The target is an archaeal ATPase, possibly just one domain of it.

Target sequence: MCLWVPEVTVVKRDGSREPFIYEKVVVSCLKAGATLEAARRIATKVLARLIAEDRKEVAAKELTRWILGMLREENEEWYRNWVVFDRAVKRRKTEEELKQREERG

Starting minibinder sequence: SAEEVMRILRKNFKRLKNTLEKIVPENGSDTAEKYAEYFLEDLEDMKDDFEDFDDDFSPVAELLEGEKEDFKGFLESLLSQ

Co-folded model of the target and the binder:
């Protein structure tokens, strides 16, 4: 069934809002070192999840968590690259998120 | 460390450029330009984030500025004959 997907709004930590854009997810994965095929697959999975959950809004932190999980599943190095970037950008340490992922693994 | 971040960025940006070169003949220049525009936006965001760190990470901001300029030249060359 082909539904008209409503726009999804990404809510950043500072309260700013922007639209979810499939291609931005692809580029983010490429930045972490992923192949184009993997980046498109991950972006598609993210979009599919947003549709399945009927999400109209999603926190940027939540999207990052989903993408990181998918990157790690595909390649540990891509996941580590992203974590290095995240720490360096001064978006507070994500030690709690890393601990949650170890618990899940 | 700032050195680790810069090393990863240089490596991944080279791979991204190679990917864009393959996208043009396979998917068209419109698609390549779309990805390039979003990548430039991401570079700008990263540069702004690192400019807020007037510390050990200042060289990362300089790297990103240089990569942004280099990428613009690359994109112009890629989209021209």
């Amino acid at each position: 069934m082909c539904l008209w997907v409503p726009e999804v709004t990404v809510v950043k930590r500072d309260g700013s809002r922007e639209p979810f854009i499939y291609e931005k997810v692809v580029v983010s994965c490429l930045k972490a070192g992923a192949t184009l095929e993997a980046a498109r697959r991950i972006a598609t999975k993210v979009l599919a999840r947003l549709i399945a959950e009927d999400r109209k809004e999603v926190a940027a932190k939540e999207l990052t968590r989903w993408i990181l999980g998918m990157l790690r599943e595909e390649n540990e190095e891509w996941y580590r690259n992203w974590v290095v970037f995240d720490r360096a950008v001064k978006r507070r340490k994500t030690e709690e998120e890393l601990k949650q992922r170890e618990e899940r693994g | 460390s700032a050195e680790e971040v810069m090393r990863i960025l240089r490596k991944n940006f080279k791979r991204l450029k190679n990917t864009l070169e393959k996208i043009v003949p396979e998917n068209g220049s419109d698609t390549a330009e779309k990805y390039a525009e979003y990548f430039l936006e991401d570079l700008e965001d990263m540069k702004d984030d690192f400019e807020d760190f007037d510390d050990d990470f200042s060289p990362v901001a300089e790297l990103l500025e240089g990569e942004k300029e280099d990428f613009k030249g690359f994109l112009e060359s890629l989209l021209s004959q």

All structures and binding effects here come from computation, not measurement.

Q: Each step changes the template, the best binder so far. Is predicted binding worse or better with glutamate 4 to aspartate, tyrosine 35 to aspartate and phenylalanine 50 to methionine?

A: Far worse, so the template stays. In it, Glu4 (helix 1) touches target Val84. On helix 2, Tyr35 lies against target Glu23 and Val26 and hydrogen-bonds to Arg40, while Phe50 covers target Ala88 and Val89. The variant has no reliable pose; losing both rings may be why.

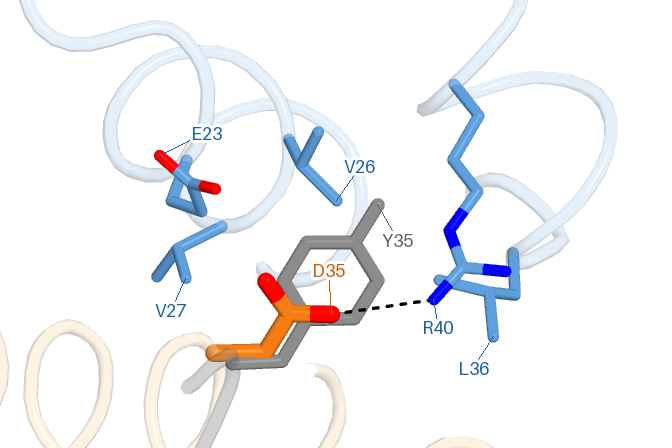
Tyrosine 35 to aspartate near target Glu23, Val26 and Arg40, with the old side chain gray, the new one orange and the target blue. Dashes in these pictures mark polar contacts in a single prediction; the discussion ignores those that don't recur across predictions.

Q: True or false: with tyrosine 35 to glutamate and phenylalanine 50 to leucine, the variant and the template are predicted to bind about equally?

A: False; the variant is far worse and is dropped. Again no dependable pose emerges. Leucine keeps position 50 hydrophobic, but glutamate puts negative charge where a ring met target Glu23, a plausible cause.

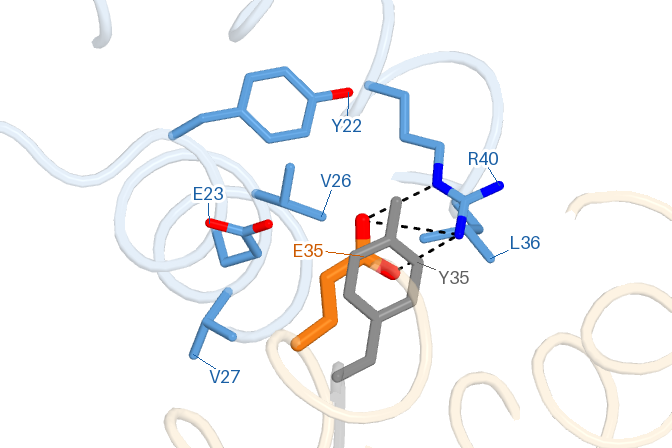
Tyrosine 35 to glutamate near target Glu23, Val26 and Arg40.

Q: Do isoleucine 23 to leucine and methionine 46 to isoleucine compromise predicted binding?

A: Yes, and the template stands. Its Ile23 (helix 1) rests on target Leu36, and its Met46 (helix 2) on target Lys31. Both replacements are hydrophobic, so shape may matter, but the variant's placement is too uncertain to tell.

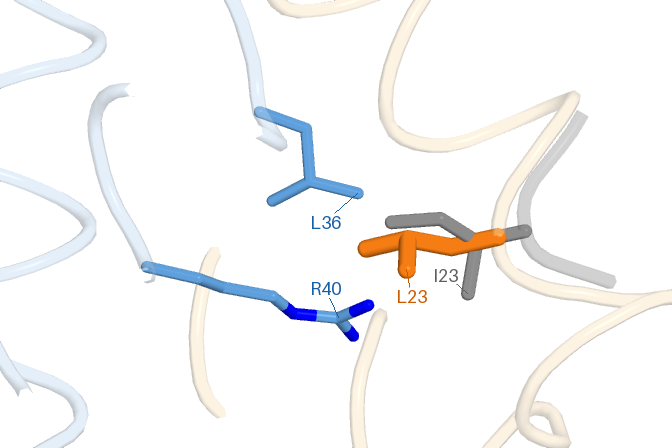
Isoleucine 23 to leucine near target Leu36 and Arg40.

Q: How are leucine 9 to lysine, arginine 15 to lysine and phenylalanine 39 to leucine predicted to affect complex formation?

A: It is strongly disfavoured, and the changes are discarded. In the template, Leu9 (helix 1) meets target Phe85, Arg15 (helix 1) grazes target Gly33, and Phe39 (helix 2) covers target Val27. Charging one hydrophobic contact and shrinking another could explain why no convincing pose remains.

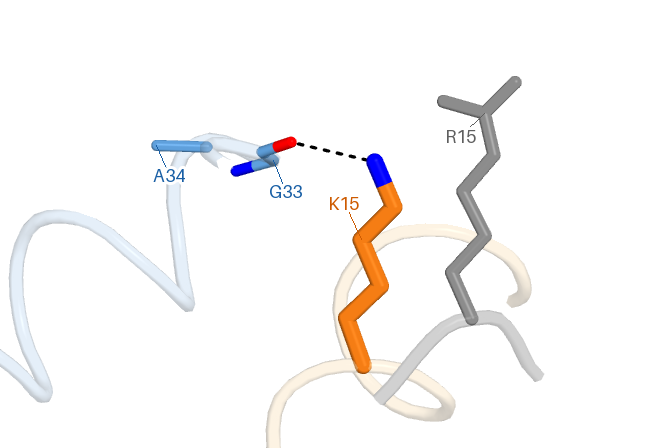
Arginine 15 to lysine near target Gly33 and Ala34.

Q: Do threonine 31 to serine, methionine 46 to aspartate and phenylalanine 53 to alanine strengthen predicted binding?

A: No, it stays about the same, and so does the template. Binder positions 31 and 53, on helix 2, make no lasting contact either way. Asp46 forms a salt bridge with target Lys31 and touches Phe85, perhaps offsetting lost contacts with target Glu77 and Leu30.

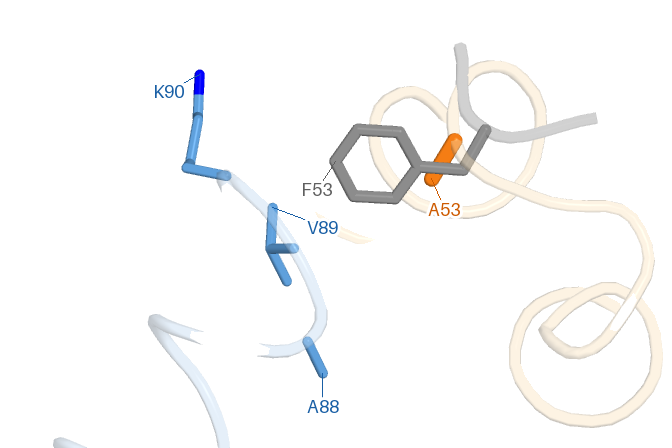
Phenylalanine 53 to alanine near target Ala88, Val89 and Lys90.

Q: Is predicted binding worse or better with phenylalanine 39 to methionine and aspartate 42 to glutamate?

A: Neither, so the template is unchanged. Met39 still covers target Val27, and Glu42 (helix 2) preserves the salt bridge to target Lys31. Each seems able to do its predecessor's job.

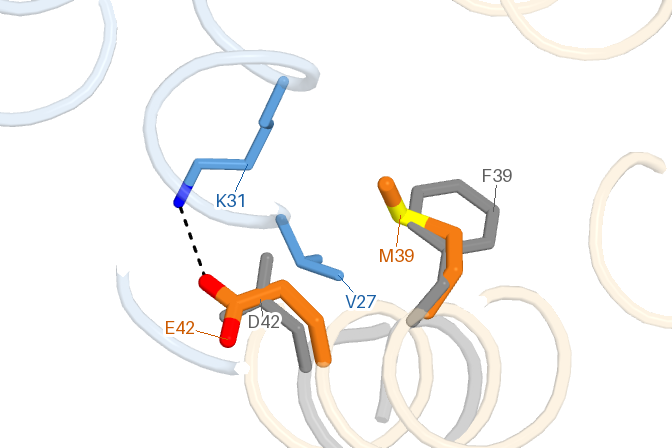
Phenylalanine 39 to methionine and aspartate 42 to glutamate near target Val27 and Lys31.

Q: True or false: phenylalanine 50 to tyrosine with aspartate 52 to arginine leaves predicted binding about equal?

A: False; the variant is better and becomes the template. Tyr50 stays against target Val89 and adds a hydrogen bond to the backbone of target Phe85. Position 52 (helix 2) has no stable contact before or after, so the new hydroxyl is the likelier contributor, though it is not tested alone.

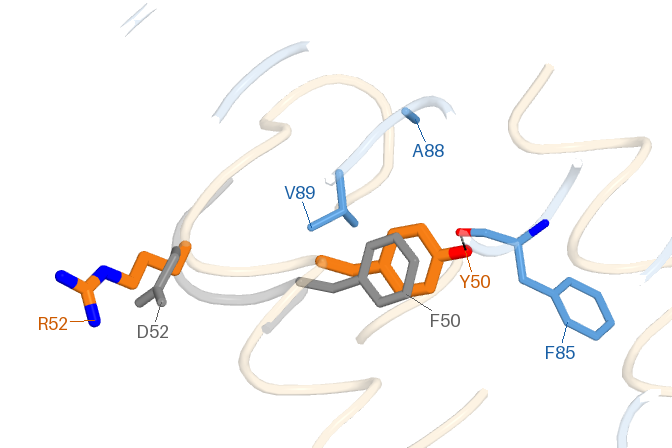
Phenylalanine 50 to tyrosine and aspartate 52 to arginine, with target Phe85, Ala88 and Val89.

Q: Do asparagine 27 to glutamine, aspartate 42 to tryptophan and phenylalanine 53 to glutamine compromise predicted binding?

A: Yes, and they are left behind. Gln27 (helix 1) retains the hydrogen bond to target Arg40, but Trp42 touches target Lys31 without a salt bridge. In this template Phe53 lies against target Val89 and Lys93, whereas glutamine only skims the surface. Either loss could matter.

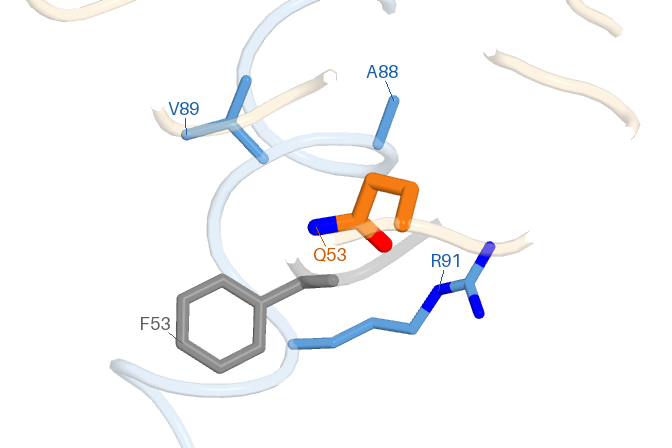
Phenylalanine 53 to glutamine, overlaid near target Ala88, Val89 and Arg91.

Q: What do asparagine 12 to threonine and aspartate 54 to serine do to predicted complex formation?

A: They favour it, and both enter the template. Thr12 (helix 1) keeps the backbone hydrogen bond to target Lys31 and also nestles against that residue. Ser54, in a loop, gives up a salt bridge to target Arg92, while binder Glu26 gains one to target Arg40. The closer fit at position 12 may tip the balance.

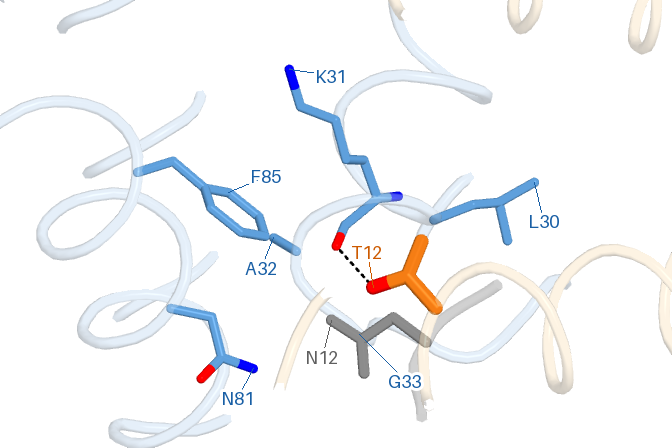
Asparagine 12 to threonine near target Leu30, Lys31 and Gly33.

Q: Do isoleucine 8 to leucine and threonine 12 to asparagine strengthen predicted binding?

A: No, it weakens, and the template holds. Leu8 (helix 1) meets target Asn81, Val84 and Phe85 just as isoleucine does. Asn12 keeps the hydrogen bond to target Lys31 but loses the packing, and binder Glu26 loses its salt bridge. This adds to the case for threonine.

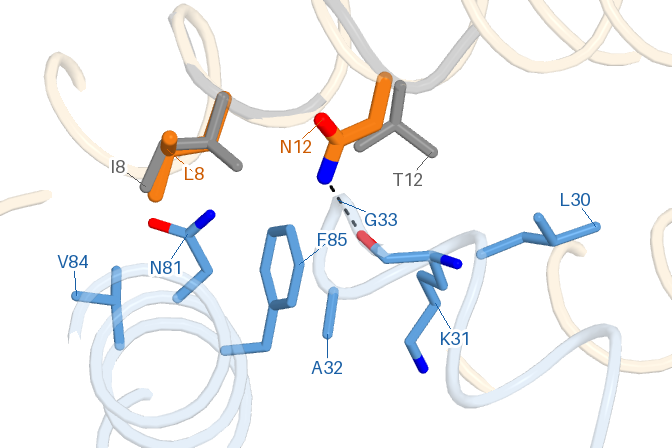
Isoleucine 8 to leucine and threonine 12 to asparagine near target Lys31, Asn81, Val84 and Phe85.

Q: Is predicted binding worse or better with arginine 15 to tyrosine and phenylalanine 39 to isoleucine?

A: Far worse; neither is kept. The binder adopts a different pose. Position 15 leaves target Gly33 for Glu23, Leu36 and Arg40, and position 39 leaves target Val27 for Glu23. Leucine and isoleucine at 39 both accompany large losses, unlike methionine, hinting that Val27 needs a longer reach.

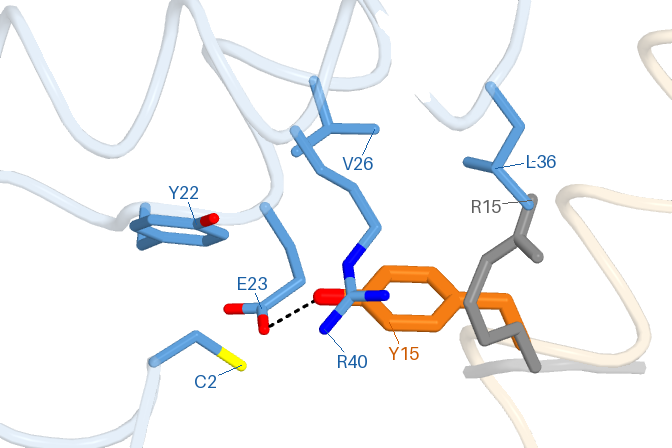
Arginine 15 to tyrosine, overlaid near target Glu23, Leu36 and Arg40.

Q: True or false: leucine 16 to isoleucine, lysine 34 to threonine and glutamate 37 to lysine leave predicted binding about equal?

A: False; the variant is better and takes over as the template. Ile16 (helix 1) settles onto target Leu30, which leucine only brushes in the outgoing template. On helix 2, Thr34 still touches target Glu23, and position 37 still has no regular partner. Firmer hydrophobic contact may explain the gain, despite binder Glu26 losing its salt bridge.

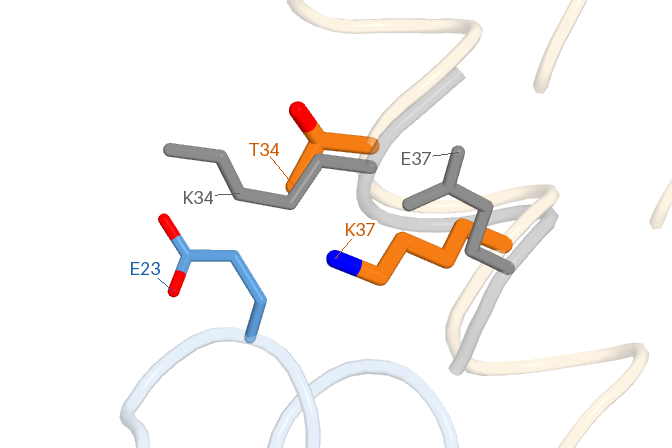
Lysine 34 to threonine and glutamate 37 to lysine, with target Glu23.

Q: Do glutamate 4 to phenylalanine and tyrosine 35 to arginine compromise predicted binding?

A: Yes, severely, so both are rejected. The template's Glu4 touches target Val84, and its Tyr35 spans target Glu23, Val26 and Val27. The variant has no trustworthy pose. Either charge at 35 now accompanies a large loss, suggesting that the ring matters, although it is never replaced alone.

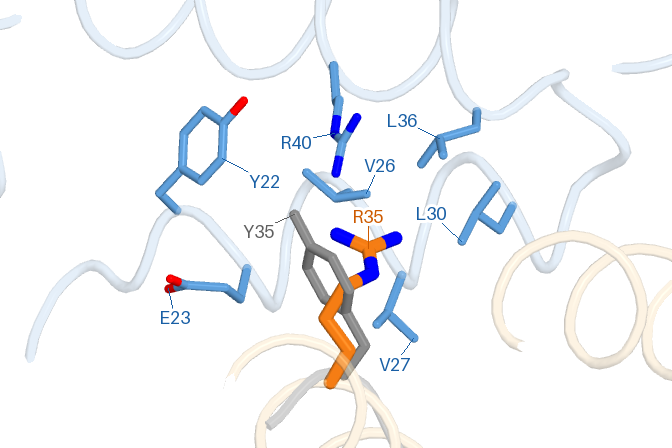
Tyrosine 35 to arginine, overlaid near target Glu23, Val26, Val27 and Arg40.

Q: What is the predicted effect on complex formation of glutamate 26 to phenylalanine, tyrosine 50 to arginine and phenylalanine 53 to lysine?

A: It is disfavoured, and the template remains. Position 26 (helix 1) loses its faint contact with target Arg40. Arg50 touches target Val89 but loses Ala88 and the hydrogen bond to Phe85. Lys53 abandons a patch including target Val89, Arg92 and Lys93, whose positive charges may repel it.

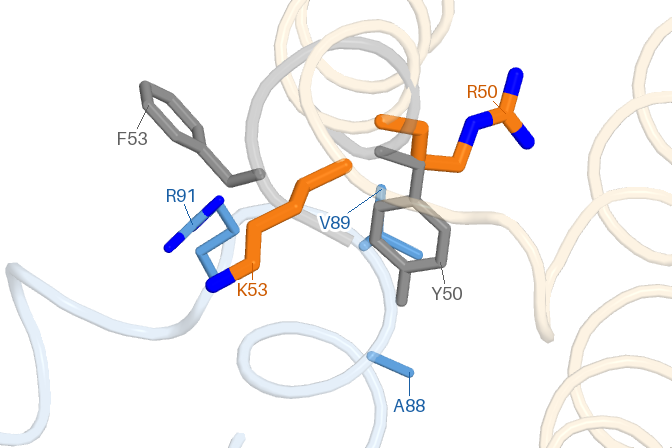
Tyrosine 50 to arginine and phenylalanine 53 to lysine, overlaid near target Ala88, Val89 and Arg91.

Q: Do isoleucine 8 to leucine, isoleucine 16 to valine and threonine 19 to serine strengthen predicted binding?

A: Yes, and all three join the template. Leu8 and Val16 keep their partners, while Ser19 (helix 1) holds target Leu36 but releases Leu30. Binder Arg15 now lies against that Leu30 and hydrogen-bonds to its backbone, and binder Lys22 reaches target Leu36. Smaller side chains may let the helix sit closer. Leu8 also appears in a weaker variant, so its own effect is unclear.

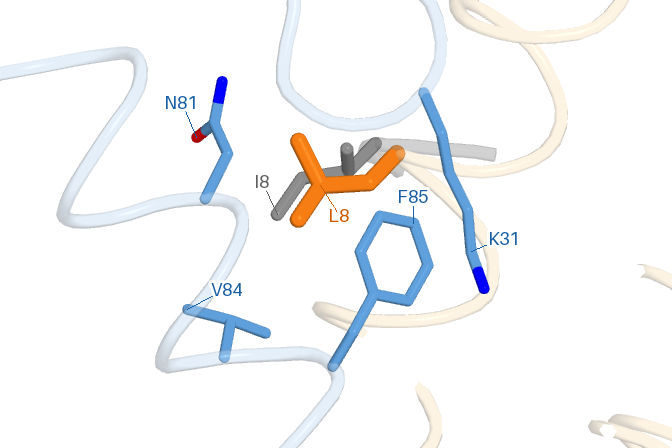
Isoleucine 8 to leucine near target Lys31, Asn81, Val84 and Phe85.

Q: Is predicted binding worse or better with leucine 8 to phenylalanine and glutamate 41 to isoleucine?

A: Far worse, and the template is retained. Phe8 keeps target Asn81 but trades Val84 and Phe85 for Ala32, and binder Thr12 loses its hydrogen bond. Position 41 (helix 2) loses only a glancing contact with target Lys24. The ring is probably too bulky for this site.

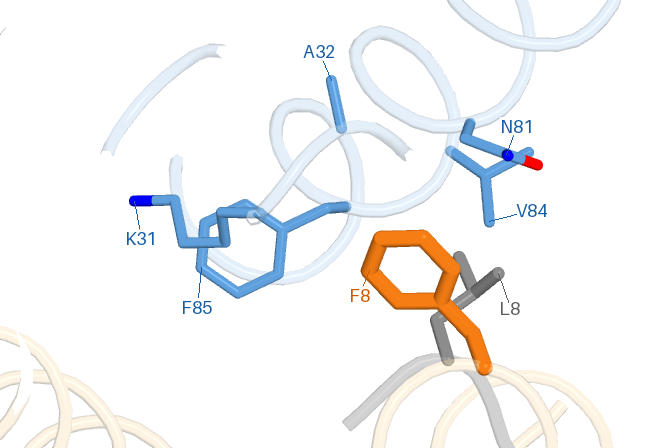
Leucine 8 to phenylalanine near target Ala32, Asn81, Val84 and Phe85.

Q: True or false: leucine 9 to glutamine with glutamate 26 to arginine leaves predicted binding about equal?

A: False; the variant is far worse and is set aside. Gln9 still touches target Phe85, but with a polar side chain. The template's Glu26 again forms a salt bridge with target Arg40, which arginine cannot, and binder Arg15 and Val16 both lose target Leu30. Like-charge repulsion may be displacing helix 1.

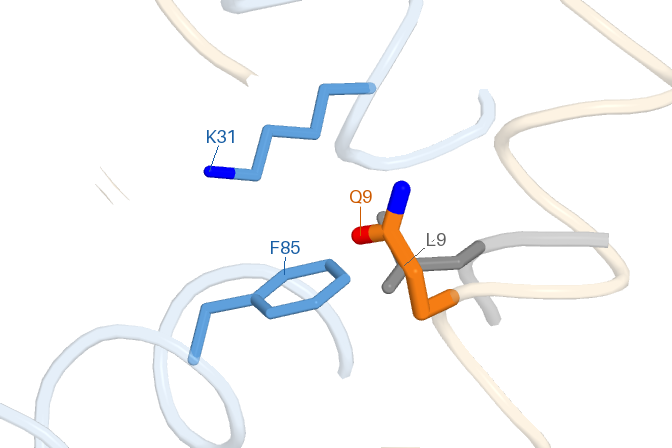
Leucine 9 to glutamine near target Lys31 and Phe85.

Q: Do leucine 9 to lysine, aspartate 45 to lysine and phenylalanine 53 to alanine compromise predicted binding?

A: Yes, so the template stays. Lys9 sets a charged side chain against target Phe85, and position 45 (helix 2) has no persistent contact either way. Ala53 loses target Val89 and Lys93. Alanine is tolerated there earlier, when Phe53 has no steady partner, so its cost may depend on the template.

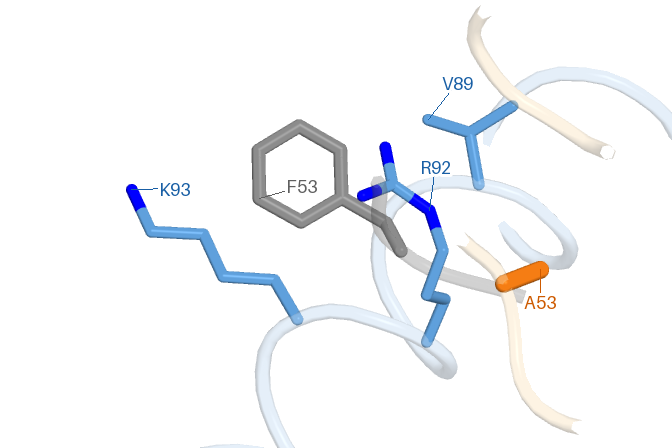
Phenylalanine 53 to alanine near target Val89, Arg92 and Lys93.

The best design overall comes from step 15 and builds on steps 7, 9 and 12. It is predicted to bind far better than the starting binder, with a confidently modelled interface.

Final sequence: SAEEVMRLLRKTFKRVKNSLEKIVPENGSDTAETYAKYFLEDLEDMKDDYERFSDDFSPVAELLEGEKEDFKGFLESLLSQ

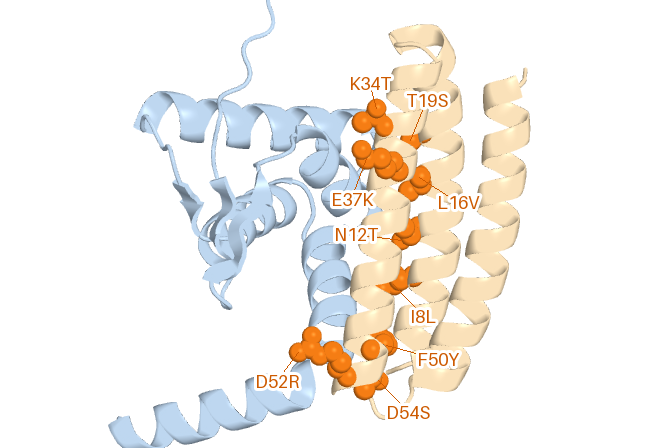
The final complex, with the target pale blue, the binder pale orange and side chains that differ from the start as orange spheres.

Most changes come in groups, so preferences at single positions are inferences. On binder helix 1, the predictions favour aliphatic residues at 8 and 9 against target Val84 and Phe85, threonine at 12 against Lys31, and arginine at 15 for the backbone of Leu30 and Gly33. Compact residues at 16 and 19, with isoleucine at 23, suit target Leu30 and Leu36, and glutamate at 26 complements target Arg40.

On helix 2, they favour tyrosine at 35 over target Glu23 and Val26, phenylalanine or methionine at 39 over Val27, and an acid at 42 for Lys31. Tyrosine at 50 and phenylalanine at 53 cover the patch around target Val89. Binder Tyr38, on target Ile21, Glu23 and Lys24, is never varied.

The predictions argue against a ring at binder position 8, polar residues at 9, charge at 35, leucine or isoleucine at 39, and positive charge at 26, 50 or 53, near the target's own arginines and lysines.